# Design review: a nanobody against a Bradyrhizobium GIY-YIG nuclease family protein

Target sequence: MPPYHQRDLQRQSEVPGPLVYLISTDNPEFVKIGFTTRLEGRLKSLQTASHVEPTVHLTIPGTVSLERELHRRFEAARYNREWFRLTEEIKTFIAAEGRG

Starting nanobody: EVKLVESGGGLVQPGGSLRLSCAASGSLSSLYEVGWYRQTPGKQRDLVADITDYGDTDYGDSVKGRFTISRDNTKNTVYLQMNSLKPEDTAVYYCYGMDTTGTEYWGQGTQVTVSS

Structure prediction before any mutation:
Amino acid sequence: MPPYHQRDLQRQSEVPGPLVYLISTDNPEFVKIGFTTRLEGRLKSLQTASHVEPTVHLTIPGTVSLERELHRRFEAARYNREWFRLTEEIKTFIAAEGRG
Amino acid sequence: EVKLVESGGGLVQPGGSLRLSCAASGSLSSLYEVGWYRQTPGKQRDLVADITDYGDTDYGDSVKGRFTISRDNTKNTVYLQMNSLKPEDTAVYYCYGMDTTGTEYWGQGTQVTVSS
């Protein structure tokens, strides 16, 4: 497996567009499944709220329809609102989408 | 199309309280996220608070603990309760919404001035 390659100088968080994210903050047992058009701003808000650098598990191009589909799919893991327990089912989903 | 109209701004003394309201002309339930930003002359709009249709809230660091956002879909209204106001809270406050496609809607703004 080749080592991590430095990609294009453009940063991912600067590219506009709607996406669905799965992000953890101070408690790694939980993941927030949310939607944003401004990932950089969302990450800053999460860092402000939790006082830790967020862990981005996955970002997927998509709209609120996809975000709501994931909420329904993982309903059994819901902790509250947009937060879910990071179950094996969700980890499997993250791994599958990351192989992309 | 959604139109957002703010009300409740004004002049208040330091330590005082103010409640902003934002009325939506369309169904508020069609918006994924609603909230408030504020702007002082020459600066970018800063997040004050937002709330999603799931009820998750975010607050700007300088207002956390003092301001509370709430959403009442049956009244098509978003509220911002502002307590323990400080002179640095002086700004134009904008109601904000984002629909399920990512389209953003902004109100015209309401002035809040905190001064003795």

The site spans the target's strand residues Lys32 and Phe35, helix residues Arg42, Val64, Glu67, Arg68 and His71, and loop residues Arg38, Thr48, Arg81 and Glu82. Numbering is sequential along each chain, not an antibody scheme.

Every structure here is modeled, and every verdict on binding is a prediction from that model, not a measurement. Each step changes the nanobody and is compared with the reference, the best design so far.

## Asp50 to Asn, Gly102 to Arg

The bottom line on this pair is poorer predicted binding. In the reference, Asp50 in CDR2 forms a salt bridge with target Arg42, and Gly102 in CDR3 grazes target Phe35 and Thr37. The variant has no reliable pose. Lost charge or added bulk could each be responsible.

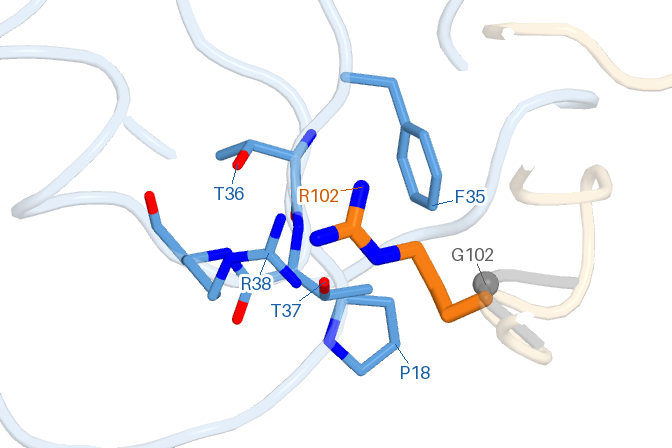
Gly102 to Arg overlaid on the reference pose near target Phe35 and Thr37, with old in gray, new in orange and target residues in blue. Dashes in these pictures mark polar contacts in a single prediction; the text follows the consensus of the predictions, so the two can differ.

## Tyr54 to Ala

The predicted consequence is weakened binding. Tyr54 in CDR2 hydrogen-bonds to target Glu67 and lies against His71, Arg81 and Glu82. Alanine offers neither a ring nor a donor, which probably explains why no convincing complex emerges.

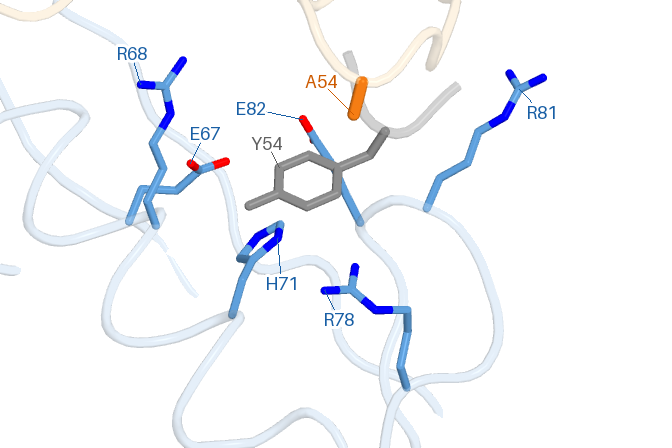
Tyr54 to Ala beside target Glu67, His71, Arg81 and Glu82.

## Asp58 to His

This change enters as a large predicted improvement on the reference. Asp58 in CDR2 forms a salt bridge with target Arg42, whereas histidine hydrogen-bonds to that arginine and rests against it. Binder Asp56 gains a salt bridge with target Lys32, and framework Lys64 shifts from target Ala49 to Thr48.

Binder Glu33 and Asp50 already pair with Arg42, so a neutral ring may relieve crowding among the acids. His58 is carried forward.

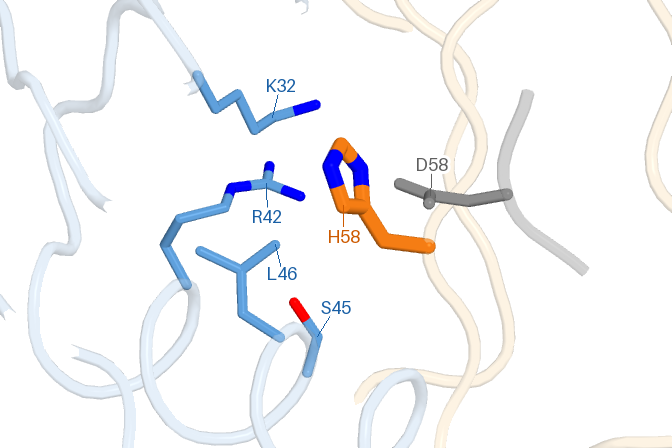
Asp58 to His beside target Lys32 and Arg42.

## Tyr32 to Phe, Gly102 to Arg

Predicted binding after these changes is far worse than the reference's. Tyr32 in CDR1 lies against target Phe35, Val64 and Glu67, hydrogen-bonding to Glu67 and the Phe35 backbone. Phenylalanine lacks its hydroxyl, while arginine again adds bulk at 102. With no dependable pose, their effects cannot be separated.

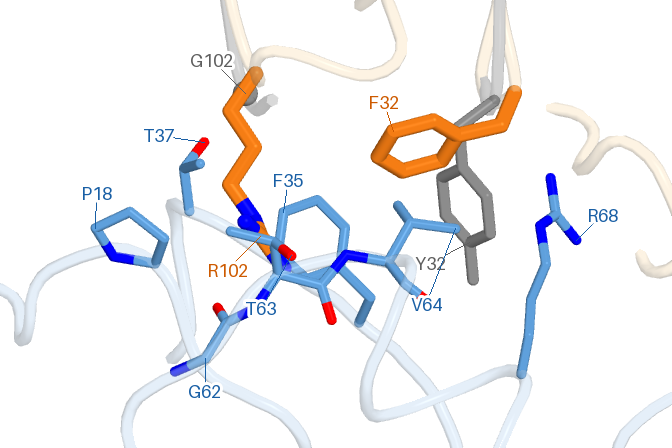
Tyr32 to Phe and Gly102 to Arg overlaid on the reference pose near target Phe35, Thr37 and Val64.

## Asp53 to Gln, Tyr54 to Trp

Modeling suggests that the binder gains affinity with these CDR2 changes. At 53, a salt bridge with target Arg68 becomes a hydrogen bond. Trp54 loses the tyrosine's hydrogen bond to Arg68 but keeps the one to target Glu67, and still sits against Glu67, His71 and Glu82.

The larger ring may cover this patch better, though neither change is tested alone. Both join the reference.

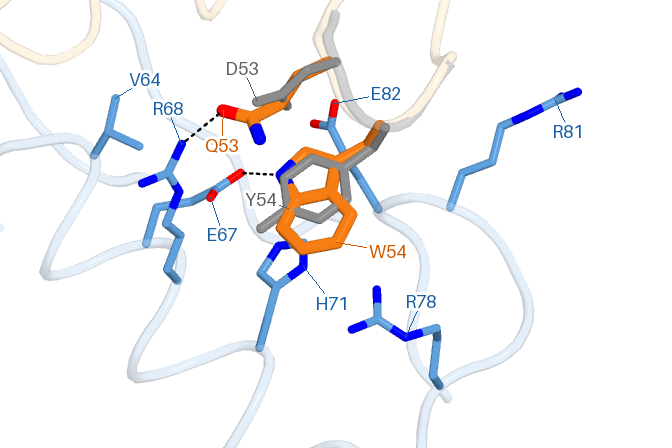
Tyr54 to Trp and Asp53 to Gln beside target Glu67, Arg68, His71 and Glu82.

## Glu33 to Asp, Asp50 to Val

Scoring this pair suggests much poorer binding. Glu33 in CDR1 and Asp50 both form salt bridges with target Arg42. One acid is shortened and the other removed, and the model cannot settle on a pose. Weaker pairing with Arg42 is a likely cause.

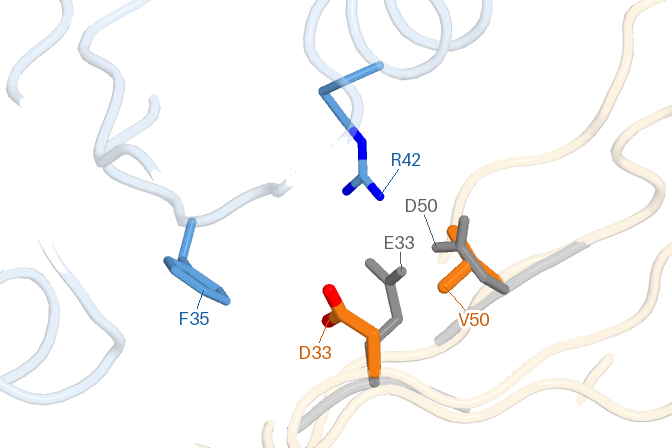
Glu33 to Asp and Asp50 to Val overlaid on the reference pose near target Phe35 and Arg42.

## Gly102 to Leu

The bottom line here is far poorer predicted binding. Glycine only brushes target Phe35 and Thr37, yet replacing it alone costs the design a credible pose. There may be no room for a large side chain, or CDR3 may need glycine's backbone freedom. Either could also explain the arginine variants.

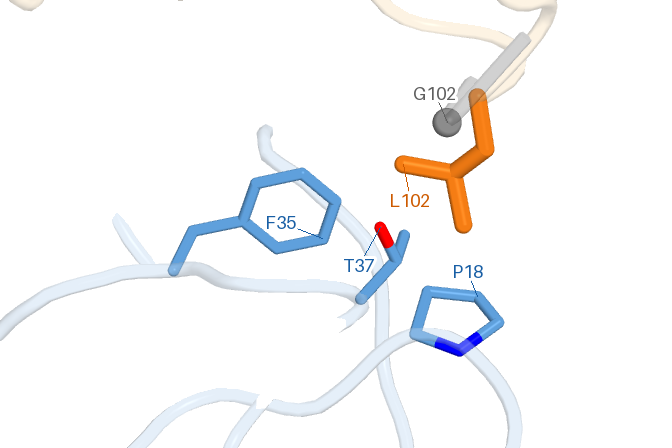
Gly102 to Leu overlaid on the reference pose near target Pro18, Phe35 and Thr37.

## Tyr32 to Leu, Asp56 to Tyr

The expected consequence is greatly weakened binding. Leucine gives up the ring lying against target Phe35 and Val64, along with the hydroxyl bonded to Glu67. Tyrosine at 56, in CDR2, removes the charge paired with target Lys32. No reliable pose remains to show which loss matters more.

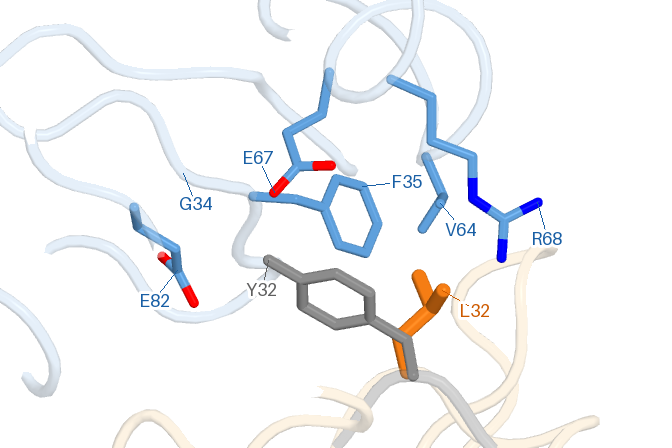
Tyr32 to Leu overlaid on the reference pose near target Phe35, Val64 and Glu67.

## Gln53 to Glu, Met98 to Leu

This pair registers as a predicted improvement on the reference. Glu53 turns the hydrogen bond with target Arg68 back into a salt bridge, despite approaching the like-charged Glu67, and binder Trp54 now also leans on Arg68. Leu98 in CDR3 touches target Phe35 and Thr37, as methionine does.

The restored charge pair is a plausible cause, but leucine may contribute too. Both changes are kept.

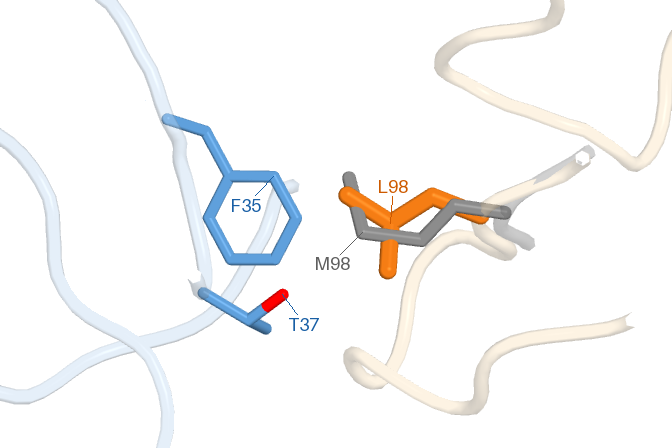
Met98 to Leu beside target Phe35 and Thr37.

## Gly55 to Ser

Predicted binding after this change is on par with the reference. Gly55 in CDR2 hydrogen-bonds through its backbone to target Arg81, which serine only skims. Binder His58 meanwhile settles against target Lys32. The backbone bond seems dispensable or compensated, and glycine stays.

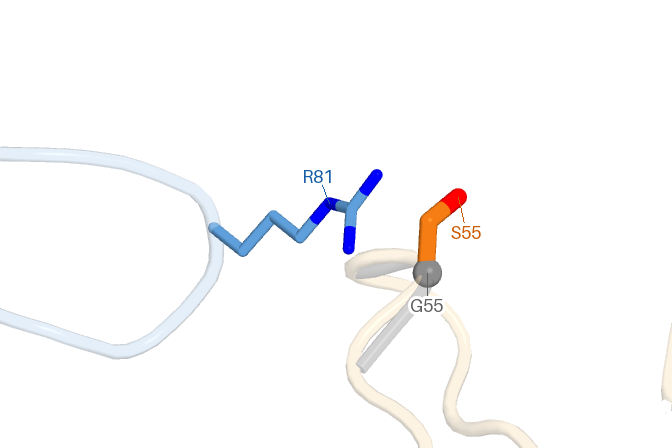
Gly55 to Ser beside target Arg81.

## Asp56 to Tyr

Modeling suggests that the binder loses much of its affinity. Asp56 pairs with target Lys32 while sitting close to the like-charged Glu82. Tyrosine removes that repulsion and lies against target Lys32, Glu82 and Trp83, but forfeits the salt bridge. The charge pair appears to be worth more than the added ring.

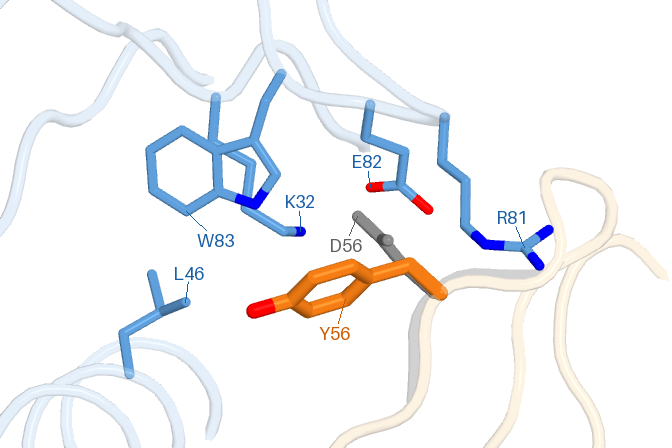
Asp56 to Tyr beside target Lys32, Glu82 and Trp83.

## Tyr32 to Asn, Asp50 to Phe

Scoring these changes suggests far poorer binding. Asparagine cannot match the tyrosine's coverage of target Phe35, Val64 and Glu67, and phenylalanine cannot form a salt bridge with target Arg42. The model finds no trustworthy arrangement, and either change could account for that.

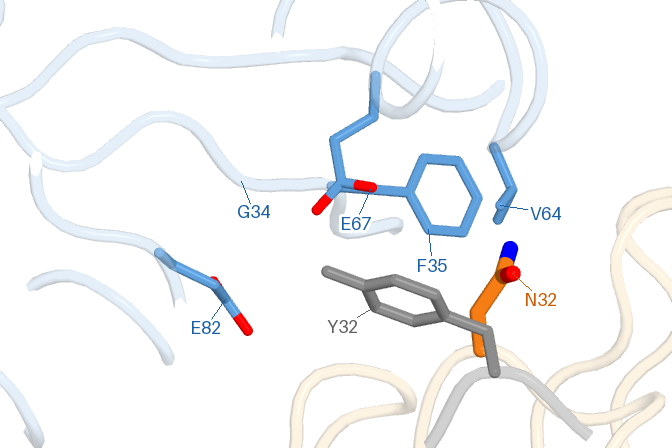
Tyr32 to Asn overlaid on the reference pose near target Phe35, Val64 and Glu67.

## Thr52 to Tyr, Tyr59 to His

The bottom line on these CDR2 changes is much poorer predicted binding. Thr52 hydrogen-bonds to target Glu82, while Tyr52 still touches Glu82 but bonds to target Lys32 instead. Position 59 stays in marginal contact with target Ser45 and Thr48.

Binder Trp54 loses its hold on target Glu67, and binder Tyr37 and Trp106 meet target Arg38. Bulk at 52 may be shifting the nanobody, although the pair prevents firm attribution.

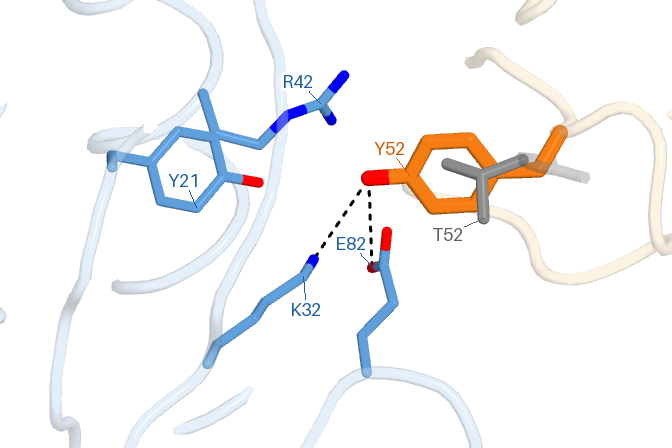
Thr52 to Tyr beside target Lys32, Arg42 and Glu82.

## His58 to Glu

The predicted consequence is sharply weakened binding. In the current reference, His58 hydrogen-bonds to target Lys32 and Arg42 and rests against the arginine. Glutamate forms salt bridges with both, while binder Lys64 loses its hydrogen bond to the target's Thr48 backbone.

The new salt bridges alone would not suggest a loss. Yet both acids tried here rank well below histidine, which fits a need for the ring or an excess of negative charge nearby.

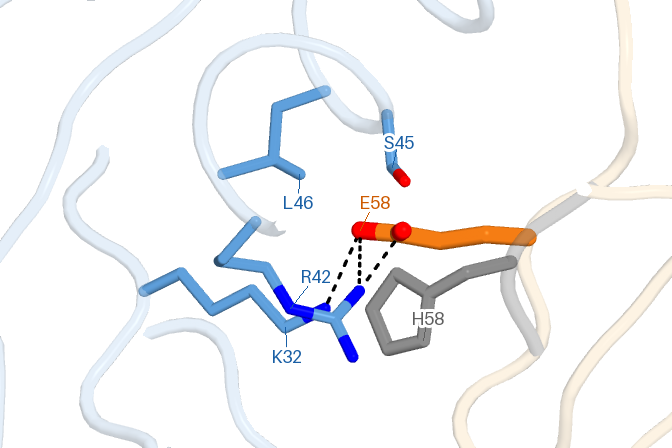
His58 to Glu beside target Lys32 and Arg42.

## Tyr96 to Trp

This change registers as no real predicted difference from the reference. Tyr96 in CDR3 lies at the fringe of target Thr37 and Arg38, and tryptophan makes no lasting contact. The position seems peripheral, and tyrosine stays.

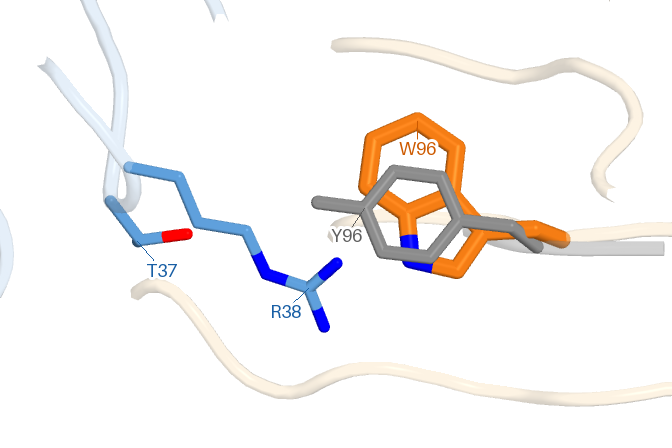
Tyr96 to Trp near target Thr37 and Arg38.

## Tyr32 to Phe, Gly102 to Met

Binding after this pair is predicted to be far worse than the reference's, with no credible pose. Phenylalanine cannot hydrogen-bond to target Glu67, and methionine adds bulk beside target Phe35 and Thr37. Because leucine at 102 is damaging alone, this says little about the tyrosine hydroxyl.

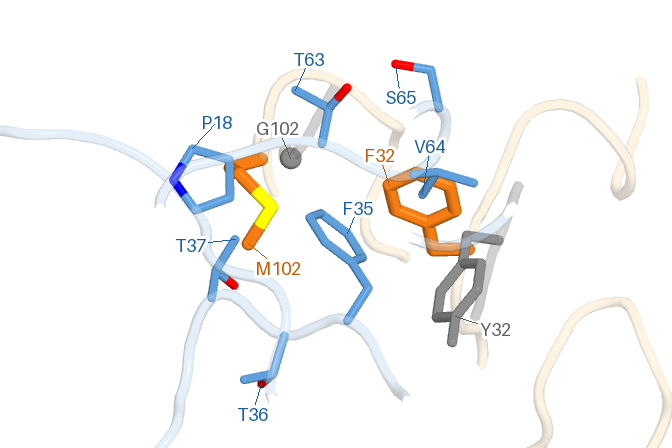
Tyr32 to Phe and Gly102 to Met overlaid on the reference pose near target Phe35, Thr37 and Val64.

## The resulting design

The best design overall: EVKLVESGGGLVQPGGSLRLSCAASGSLSSLYEVGWYRQTPGKQRDLVADITEWGDTHYGDSVKGRFTISRDNTKNTVYLQMNSLKPEDTAVYYCYGLDTTGTEYWGQGTQVTVSS

It carries Asp53 to Glu, Tyr54 to Trp, Asp58 to His and Met98 to Leu. Its interface is modeled with confidence, and it is predicted to bind far better than the starting nanobody.

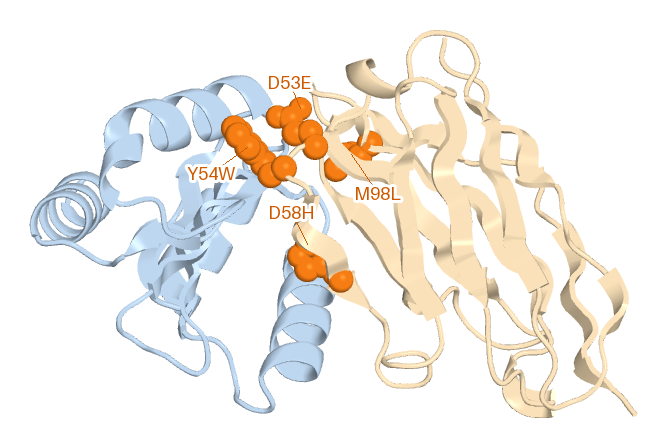
The final complex, with the target in pale blue, the binder in pale orange and the changed side chains as orange spheres.

## What this target wants

The predictions favor histidine at binder position 58 against target Arg42 and Lys32, and aspartate at 56 paired with Lys32. They favor a large aromatic with a hydrogen-bond donor at 54, against target Glu67 and His71, and glycine at 102. Glu53 facing target Arg68 and Leu98 on Phe35 are favored as a pair.

Binder Tyr32 on target Phe35, Val64 and Glu67, Glu33 and Asp50 on Arg42, and Thr52 on Glu82 look worth keeping, though each is changed only alongside another residue. Positions 55 and 96 tolerate the substitutions tried, without predicted gain.

The models argue against an acid at 58, alanine at 54, tyrosine at 56, large side chains at 102 and probably bulk at 52. This site has several basic residues, but an extra salt bridge does not reliably improve predicted binding.